Editing a nanobody against a plant NADH dehydrogenase domain protein

The target is a ribosomal protein/NADH dehydrogenase domain-containing protein from Mesangiospermae.

Target sequence: MFLLQLLNLLRFLYIQRPERVRVEMAWRGNLSRNLKELRVLFCQTSPASAQTREFVQKNYKDLKTLNPRFPILIRECSGVEPQLWARYDMGMEKSVYLEGLTEPQITKMLEELVKGGVAAKA

Starting nanobody binder, numbered sequentially along the chain: QVQLQESGGGLVQAGGSLRLSCAASGSDVSEAWMTWYRQAPGKQREWVATMDDDGNINYASSVEGRFTLSRDNAKNTVYLQMNSLKPEDTAVYYCNLLRNLEDYWGQGTQVTVSS

Here is the predicted structure of the unmutated complex.
């Protein structure tokens, strides 16, 4: 596969999408630019993690495709509360608890974490 | 500095109602994610309800249909209306504000439901 040609095709297809879809997808390409690492913690079986498991199922492939060398760590641990962790420059970390959030809300929270790397620069 | 003040707790008989308030200062509740948690003695903290910054609301299955989360932006306050209360609802209720990736917590308000 010609990776550079594939990446250019993906960028071209992204630009050709309706404006609303382009705006909603724009931050997903910025994980590696804004973060050093993303960790997703959840329980494999608990109902409290069900929406977080769905979030991973739905979004992991697209995030990894758009950020191929960026570490996205999936940590399945028995009994753990579902959480997102973002690591930024200078050892800064932020986390959010995900219990009670739907998959779209978890996605929005990830967007906040990605954008927070720009705003939390201090 | 962001501060949260919960109020409205008390003793109520089963089947009764209470309204909890969480008044915020230092941040707008309309731009934050507002969550209620509760913790009974000897138990883990339990998520109750969340309102996101777009006004979408989710409830725990144990309270859905009985509890209603609402917001008054002019008073910078969120409310948890608790109807059809059960002894199982007895707990300290905590308000949480999440904005700009920072969590802020109130001191909690005690709710006691007698049988």

Every structure and binding outcome here is computed rather than measured.

Round 1. The binder's Trp33, in CDR1, rests on target Leu101, Gln105, Lys108 and Met109, while its Asn56, in CDR2, grazes Gln105. In what direction, if any, would W33L/N56T move binding?

Prediction: Sharply downward. No reliable complex emerges. Leucine probably cannot cover the surface that tryptophan's broad ring does, though N56T may contribute. The starting design remains the current lead.

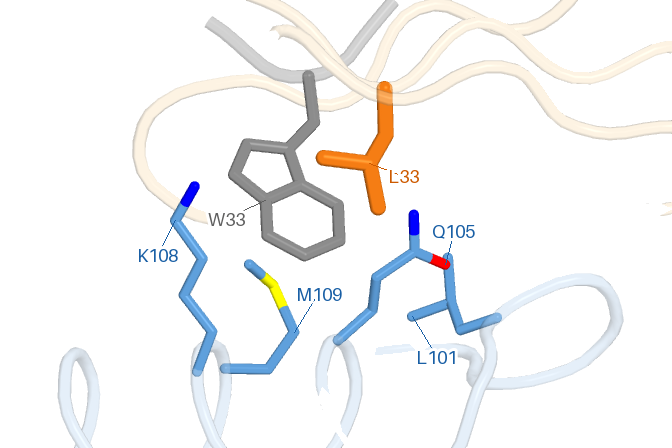
W33L beside target Leu101, Gln105, Lys108 and Met109, with the old side chain gray, the new one orange and target residues blue. Dashes in these pictures mark polar contacts in a single prediction; the discussion ignores those that don't recur across predictions.

Round 2. Binder Thr50, in CDR2, just reaches target Leu101. The binder's own Leu101, in CDR3, lies against target Lys94, Glu112 and Leu113. Is T50V/L101F an improvement over the current lead?

Prediction: Yes, an improvement, and both edits carry forward. Val50 packs against target Leu101, and Phe101 adds target Gly116 to the old contacts. Binder Trp33 and Asn58 gain hydrogen bonds to target Glu112 and the Gly100 backbone, respectively, while framework Arg45 loses its salt bridge to target Glu81. Fuller nonpolar contact from either edit could explain the gain.

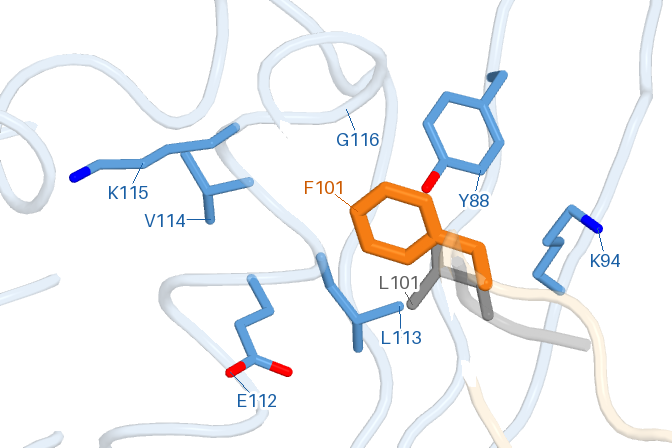
L101F among target Lys94, Glu112, Leu113 and Gly116.

Round 3. Binder Phe101 sits against target Lys94, Glu112, Leu113 and Gly116, and neighboring Glu102 forms a salt bridge with Lys94. Is F101D/E102K harmful or helpful to the complex?

Prediction: Very harmful, leaving no dependable binding position. Aspartate would put negative charge near target Glu112, and lysine positive charge near Lys94, so both could repel.

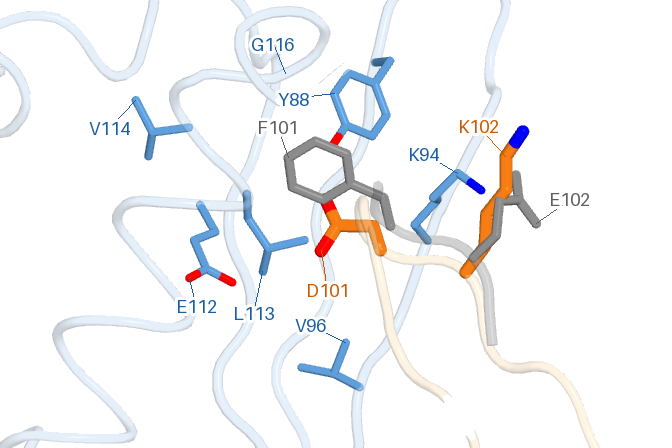
F101D/E102K overlaid on the earlier pose, near target Lys94, Glu112 and Leu113.

Round 4. Binder Asn58, in CDR2, hydrogen-bonds to target Gln105 and the Gly100 backbone, and Phe101 covers the patch around target Leu113. Does N58A/F101I improve complementarity at the interface?

Prediction: No, binding worsens greatly, and the binder's placement is uncertain. Alanine cannot make those hydrogen bonds, and isoleucine, branched near the backbone, may fit where leucine and phenylalanine did only with difficulty.

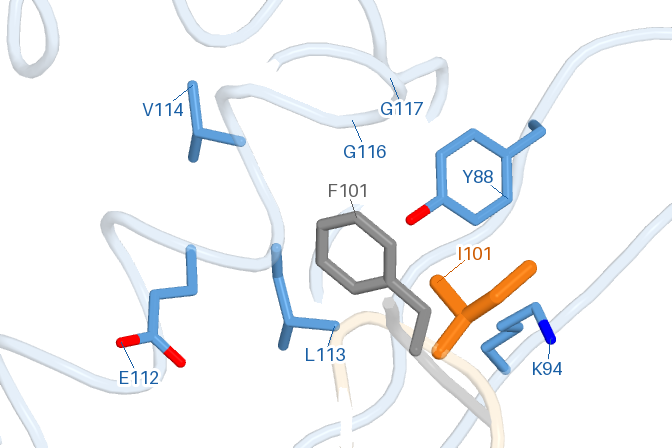
F101I overlaid on the earlier pose, near target Lys94, Glu112 and Leu113.

Round 5. Binder Val50 contacts target Leu101, and Phe101 still lies by target Glu112 and Leu113. Up, down or flat: how does V50D/F101Y affect binding?

Prediction: Far down, with no credible complex. Burying aspartate against a leucine is likely costly, although tyrosine's added hydroxyl could also be responsible.

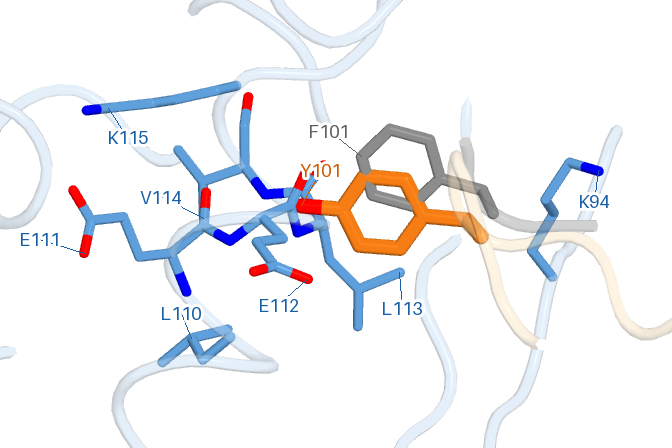
F101Y overlaid on the earlier pose, near target Lys94, Glu112 and Leu113.

Round 6. Binder Asp28, in CDR1, has no lasting target contact, and Asn56 brushes target Gln105. Which way, if any, would D28T/N56Q move binding?

Prediction: Upward, and this becomes the current lead. Thr28 stays clear of the target, while Gln56 lightly touches target Thr102 and Gln105. Binder Arg45 regains its bridge to target Glu81 and also packs and hydrogen-bonds with target Tyr97. The edited residues' own contacts hardly explain the gain.

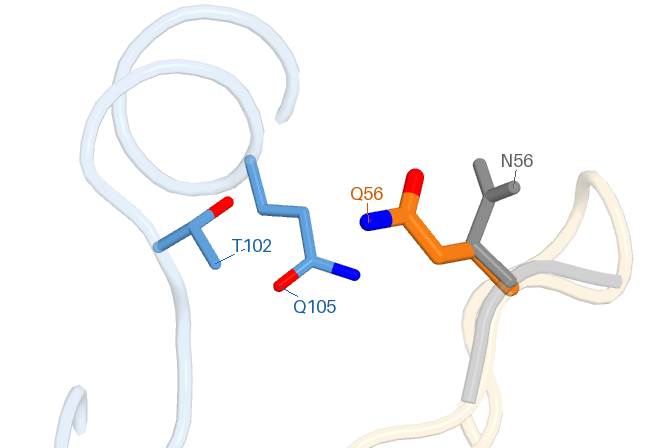
N56Q beside target Thr102 and Gln105.

Round 7. Binder Trp33 spans target Leu101, Gln105, Lys108 and Met109 and hydrogen-bonds to Glu112, while Val50 also meets Leu101. Is W33Y/V50S an improvement over the current lead?

Prediction: No, a big step backward, without a settled pose. Both replacements are smaller and more polar, and probably cover target Leu101 less well.

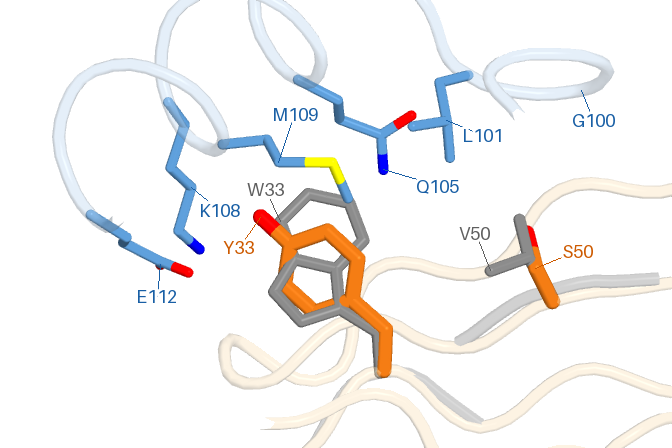
W33Y/V50S overlaid on the earlier pose, near target Leu101, Gln105, Lys108 and Met109.

Round 8. In CDR2, binder Asp52 and Asp54 both form salt bridges with target Lys108, and Asp52 hydrogen-bonds to Gln105. Is D52S/D54G harmful or helpful?

Prediction: Severely harmful. The binder finds no reliable position, plausibly because two of the negative charges around target Lys108 are gone.

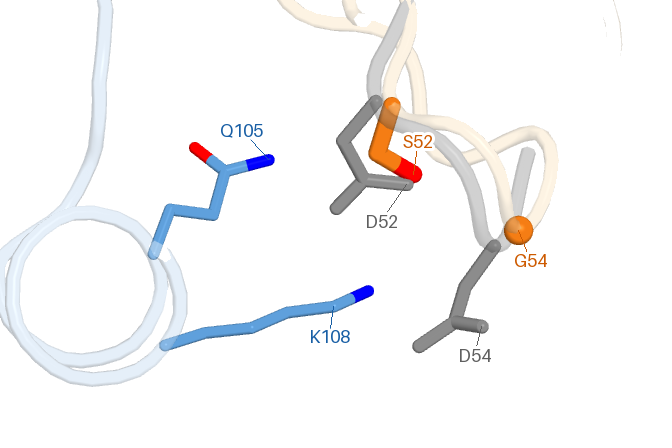
D52S/D54G overlaid on the earlier pose, beside target Gln105 and Lys108.

Round 9. Binder Asn58 bonds to target Gly100 and Gln105, while Asn100, in CDR3, skims target Ala120. Does N58D/N100H improve the fit?

Prediction: No, binding worsens. The binder docks differently, with Asp58 bridging to target Arg20, and His100 touching target Lys61 and hydrogen-bonding to Asp62. These contacts apparently do not make up for the original interface.

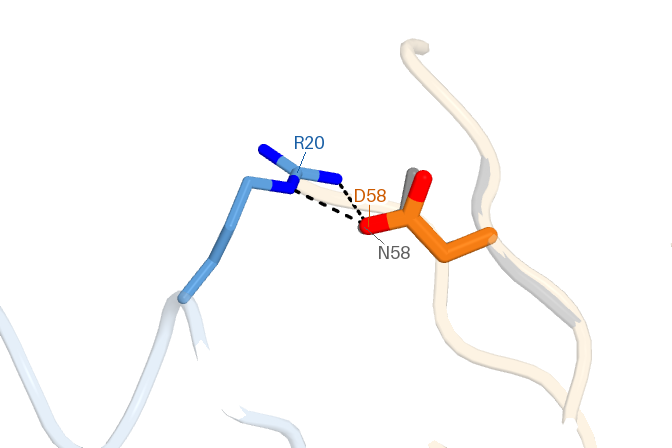
N58D near target Arg20, with the two binders superimposed.

Round 10. Binder Asp52 engages target Gln105 by a hydrogen bond and Lys108 by a salt bridge. Up, down or flat: how does D52N affect binding?

Prediction: Steeply down, with no trustworthy pose. Asparagine keeps nearly the same shape, so this lone edit suggests that the negatively charged carboxylate is what matters.

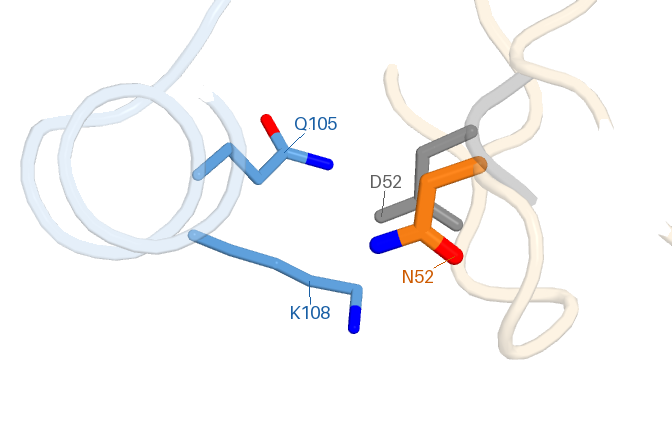
D52N beside target Gln105 and Lys108.

Round 11. Binder Asn58 links target Gln105 and the Gly100 backbone through its amide. In what direction, if any, would N58D alone move binding?

Prediction: Strongly downward. The pose changes again, pairing Asp58 with target Arg20, so this edit is enough to displace the binder. Aspartate's side chain cannot donate a hydrogen bond, which the original site may require.

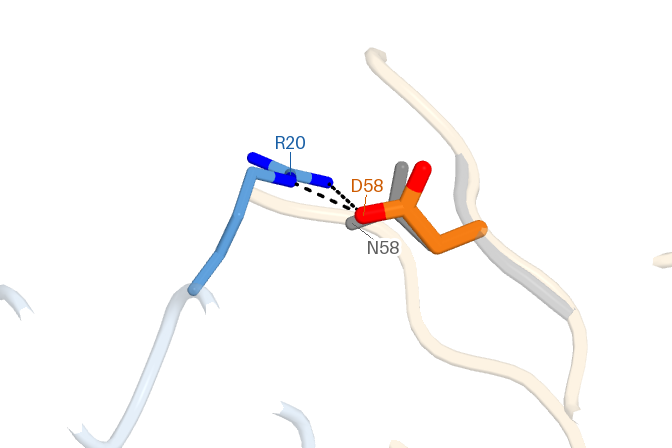
N58D alone near target Arg20, with the two binders superimposed.

Round 12. Binder Asp54 pairs with target Lys108, and Asn58 holds target Gly100 and Gln105. Does D54N/N58Y improve on the current lead?

Prediction: No, it falls far behind, yielding no convincing complex. Losing the charge at 54, swapping a small amide for a bulky ring at 58, or both could be the cause.

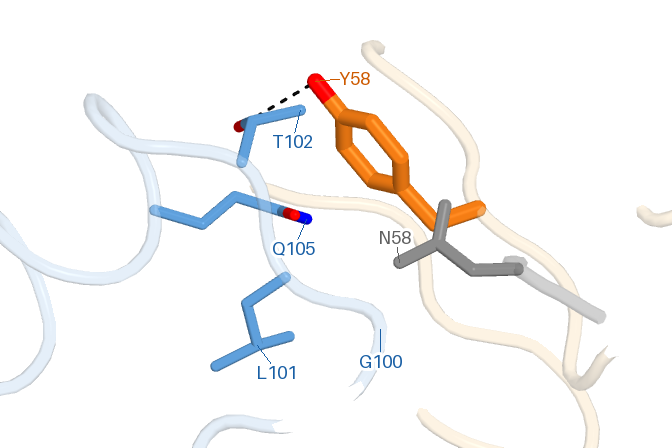
N58Y beside target Gly100, Leu101, Thr102 and Gln105.

Round 13. Binder Asp103, in CDR3, makes no consistent contact with the target. Is D103Y harmful or helpful?

Prediction: Helpful, and the edit is kept. Tyr103 packs against target Val96 and Tyr97 and hydrogen-bonds to the Tyr97 backbone. Binder Phe101 picks up packing with target Glu112, while Trp33 loses its bond to Glu112 and Arg45 lets go of Tyr97. Engaging this target strand from a previously idle position likely outweighs the losses.

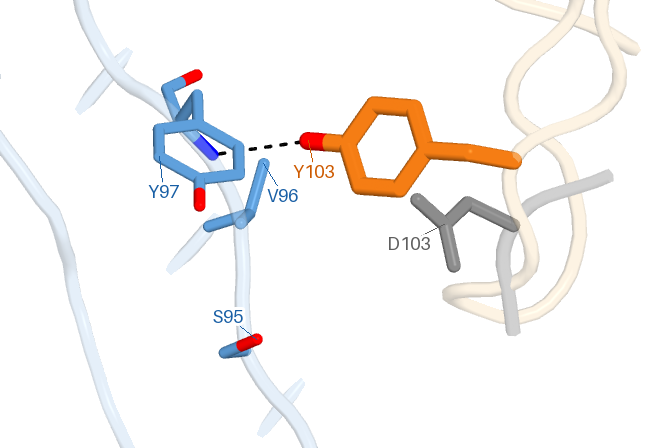
D103Y beside target Ser95, Val96 and Tyr97.

Round 14. Binder Leu98, in CDR3, lightly contacts target Val96 and Met109. Tyr103 rests on target Val96 and Tyr97, bonding to the latter's backbone. Does L98I/Y103Q improve complementarity?

Prediction: No, binding is about unchanged, so the current lead stays. Gln103 keeps the backbone bond but not the packing, while Ile98 presses closer to target Val96 and Met109. Binder Trp33 and Arg45 recover their hydrogen bonds, and Phe101 loses target Glu112. These changes may cancel out.

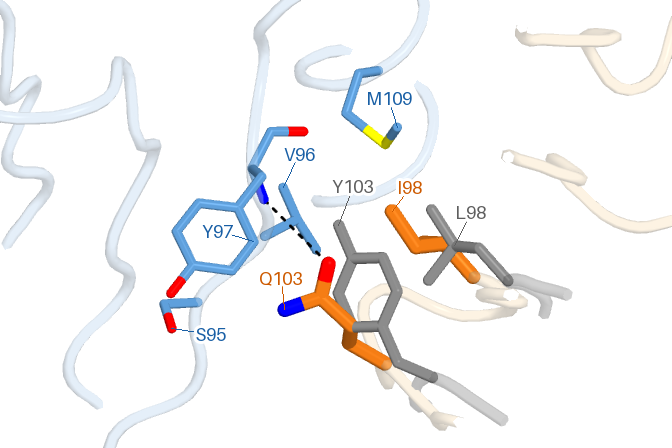
L98I/Y103Q near target Val96, Tyr97 and Met109.

Round 15. Binder Asp54 bridges to target Lys108, and Tyr103 lies on target Val96 and Tyr97 with its backbone bond. Up, down or flat: how does D54E/Y103W affect binding?

Prediction: Down by a wide margin. Glu54 keeps the salt bridge and Trp103 the packing, but the hydrogen bond moves to the target's Ser95 backbone, and binder Phe101 loses contact with target Val96. Either larger side chain may strain the fit, though the contacts do not explain so large a drop.

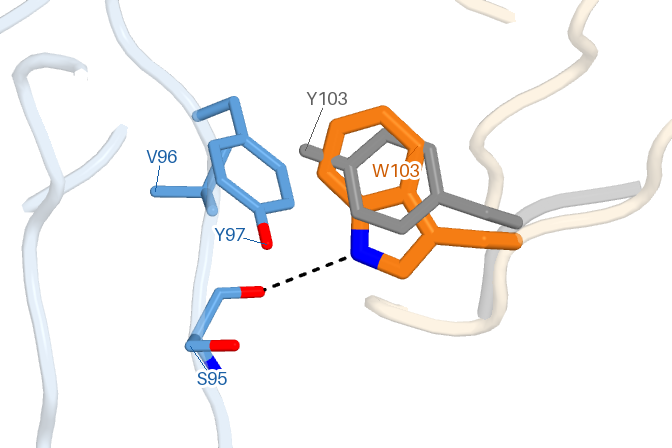
Y103W beside target Ser95, Val96 and Tyr97.

Round 16. Binder Asp53, in CDR2, bridges to target Lys108 but sits near the like-charged Glu112. Leu98 grazes target Val96 and Met109. Which way, if any, would D53A/L98I move binding?

Prediction: Downward. Neither new residue holds a contact with the target. The salt bridge may be worth more than the repulsion costs, but L98I could share the blame.

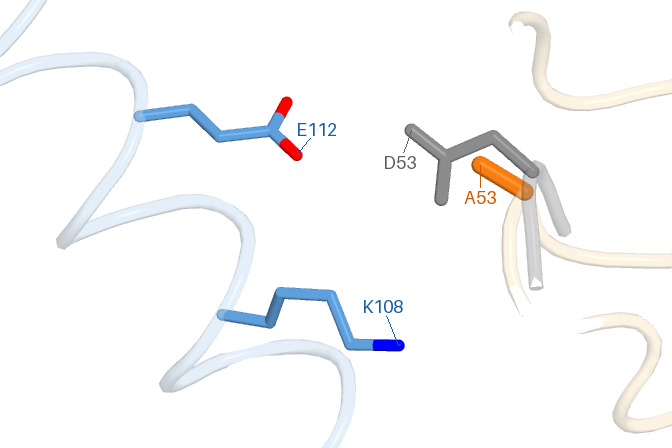
D53A beside target Lys108 and Glu112.

The best design overall comes from round 13. It carries D28T/T50V/N56Q/L101F/D103Y and is predicted to bind far better than the start, with a confidently modelled interface.

Final sequence: QVQLQESGGGLVQAGGSLRLSCAASGSTVSEAWMTWYRQAPGKQREWVAVMDDDGQINYASSVEGRFTLSRDNAKNTVYLQMNSLKPEDTAVYYCNLLRNFEYYWGQGTQVTVSS

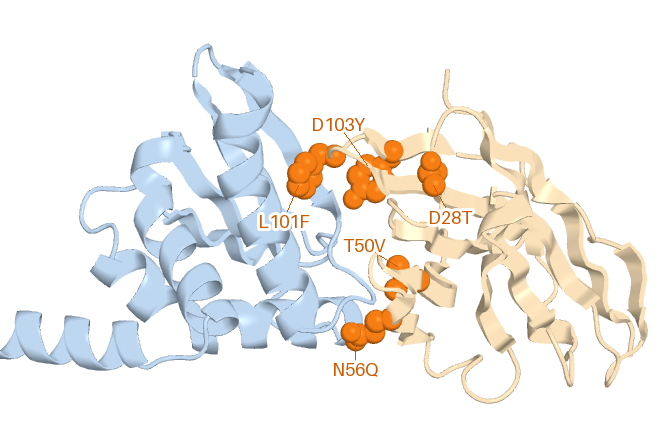
The final complex, with the target pale blue, the binder pale orange and side chains that differ from the start as orange spheres.

For this target, the predictions favor nonpolar cover of its helix and adjoining loop: binder Trp33 over target Leu101 and Met109, Val50 against target Leu101, and Phe101 by target Leu113. They favor aspartates at binder positions 52 to 54 around target Lys108, and a neutral amide at 58 for target Gly100 and Gln105. Binder position 103 suits a residue that bonds to the target's Tyr97 backbone, such as tyrosine or perhaps glutamine. In the framework, Arg45 pairs with target Glu81 and Trp47 rests on target Glu99 and Gly100, though neither was varied.

The clearest things to avoid are D52N and N58D, each predicted to be very damaging alone. Paired edits also caution, less conclusively, against shrinking binder Trp33, placing aspartate at 50 or 101, reversing the charge at 102, and enlarging positions 54 and 103 together.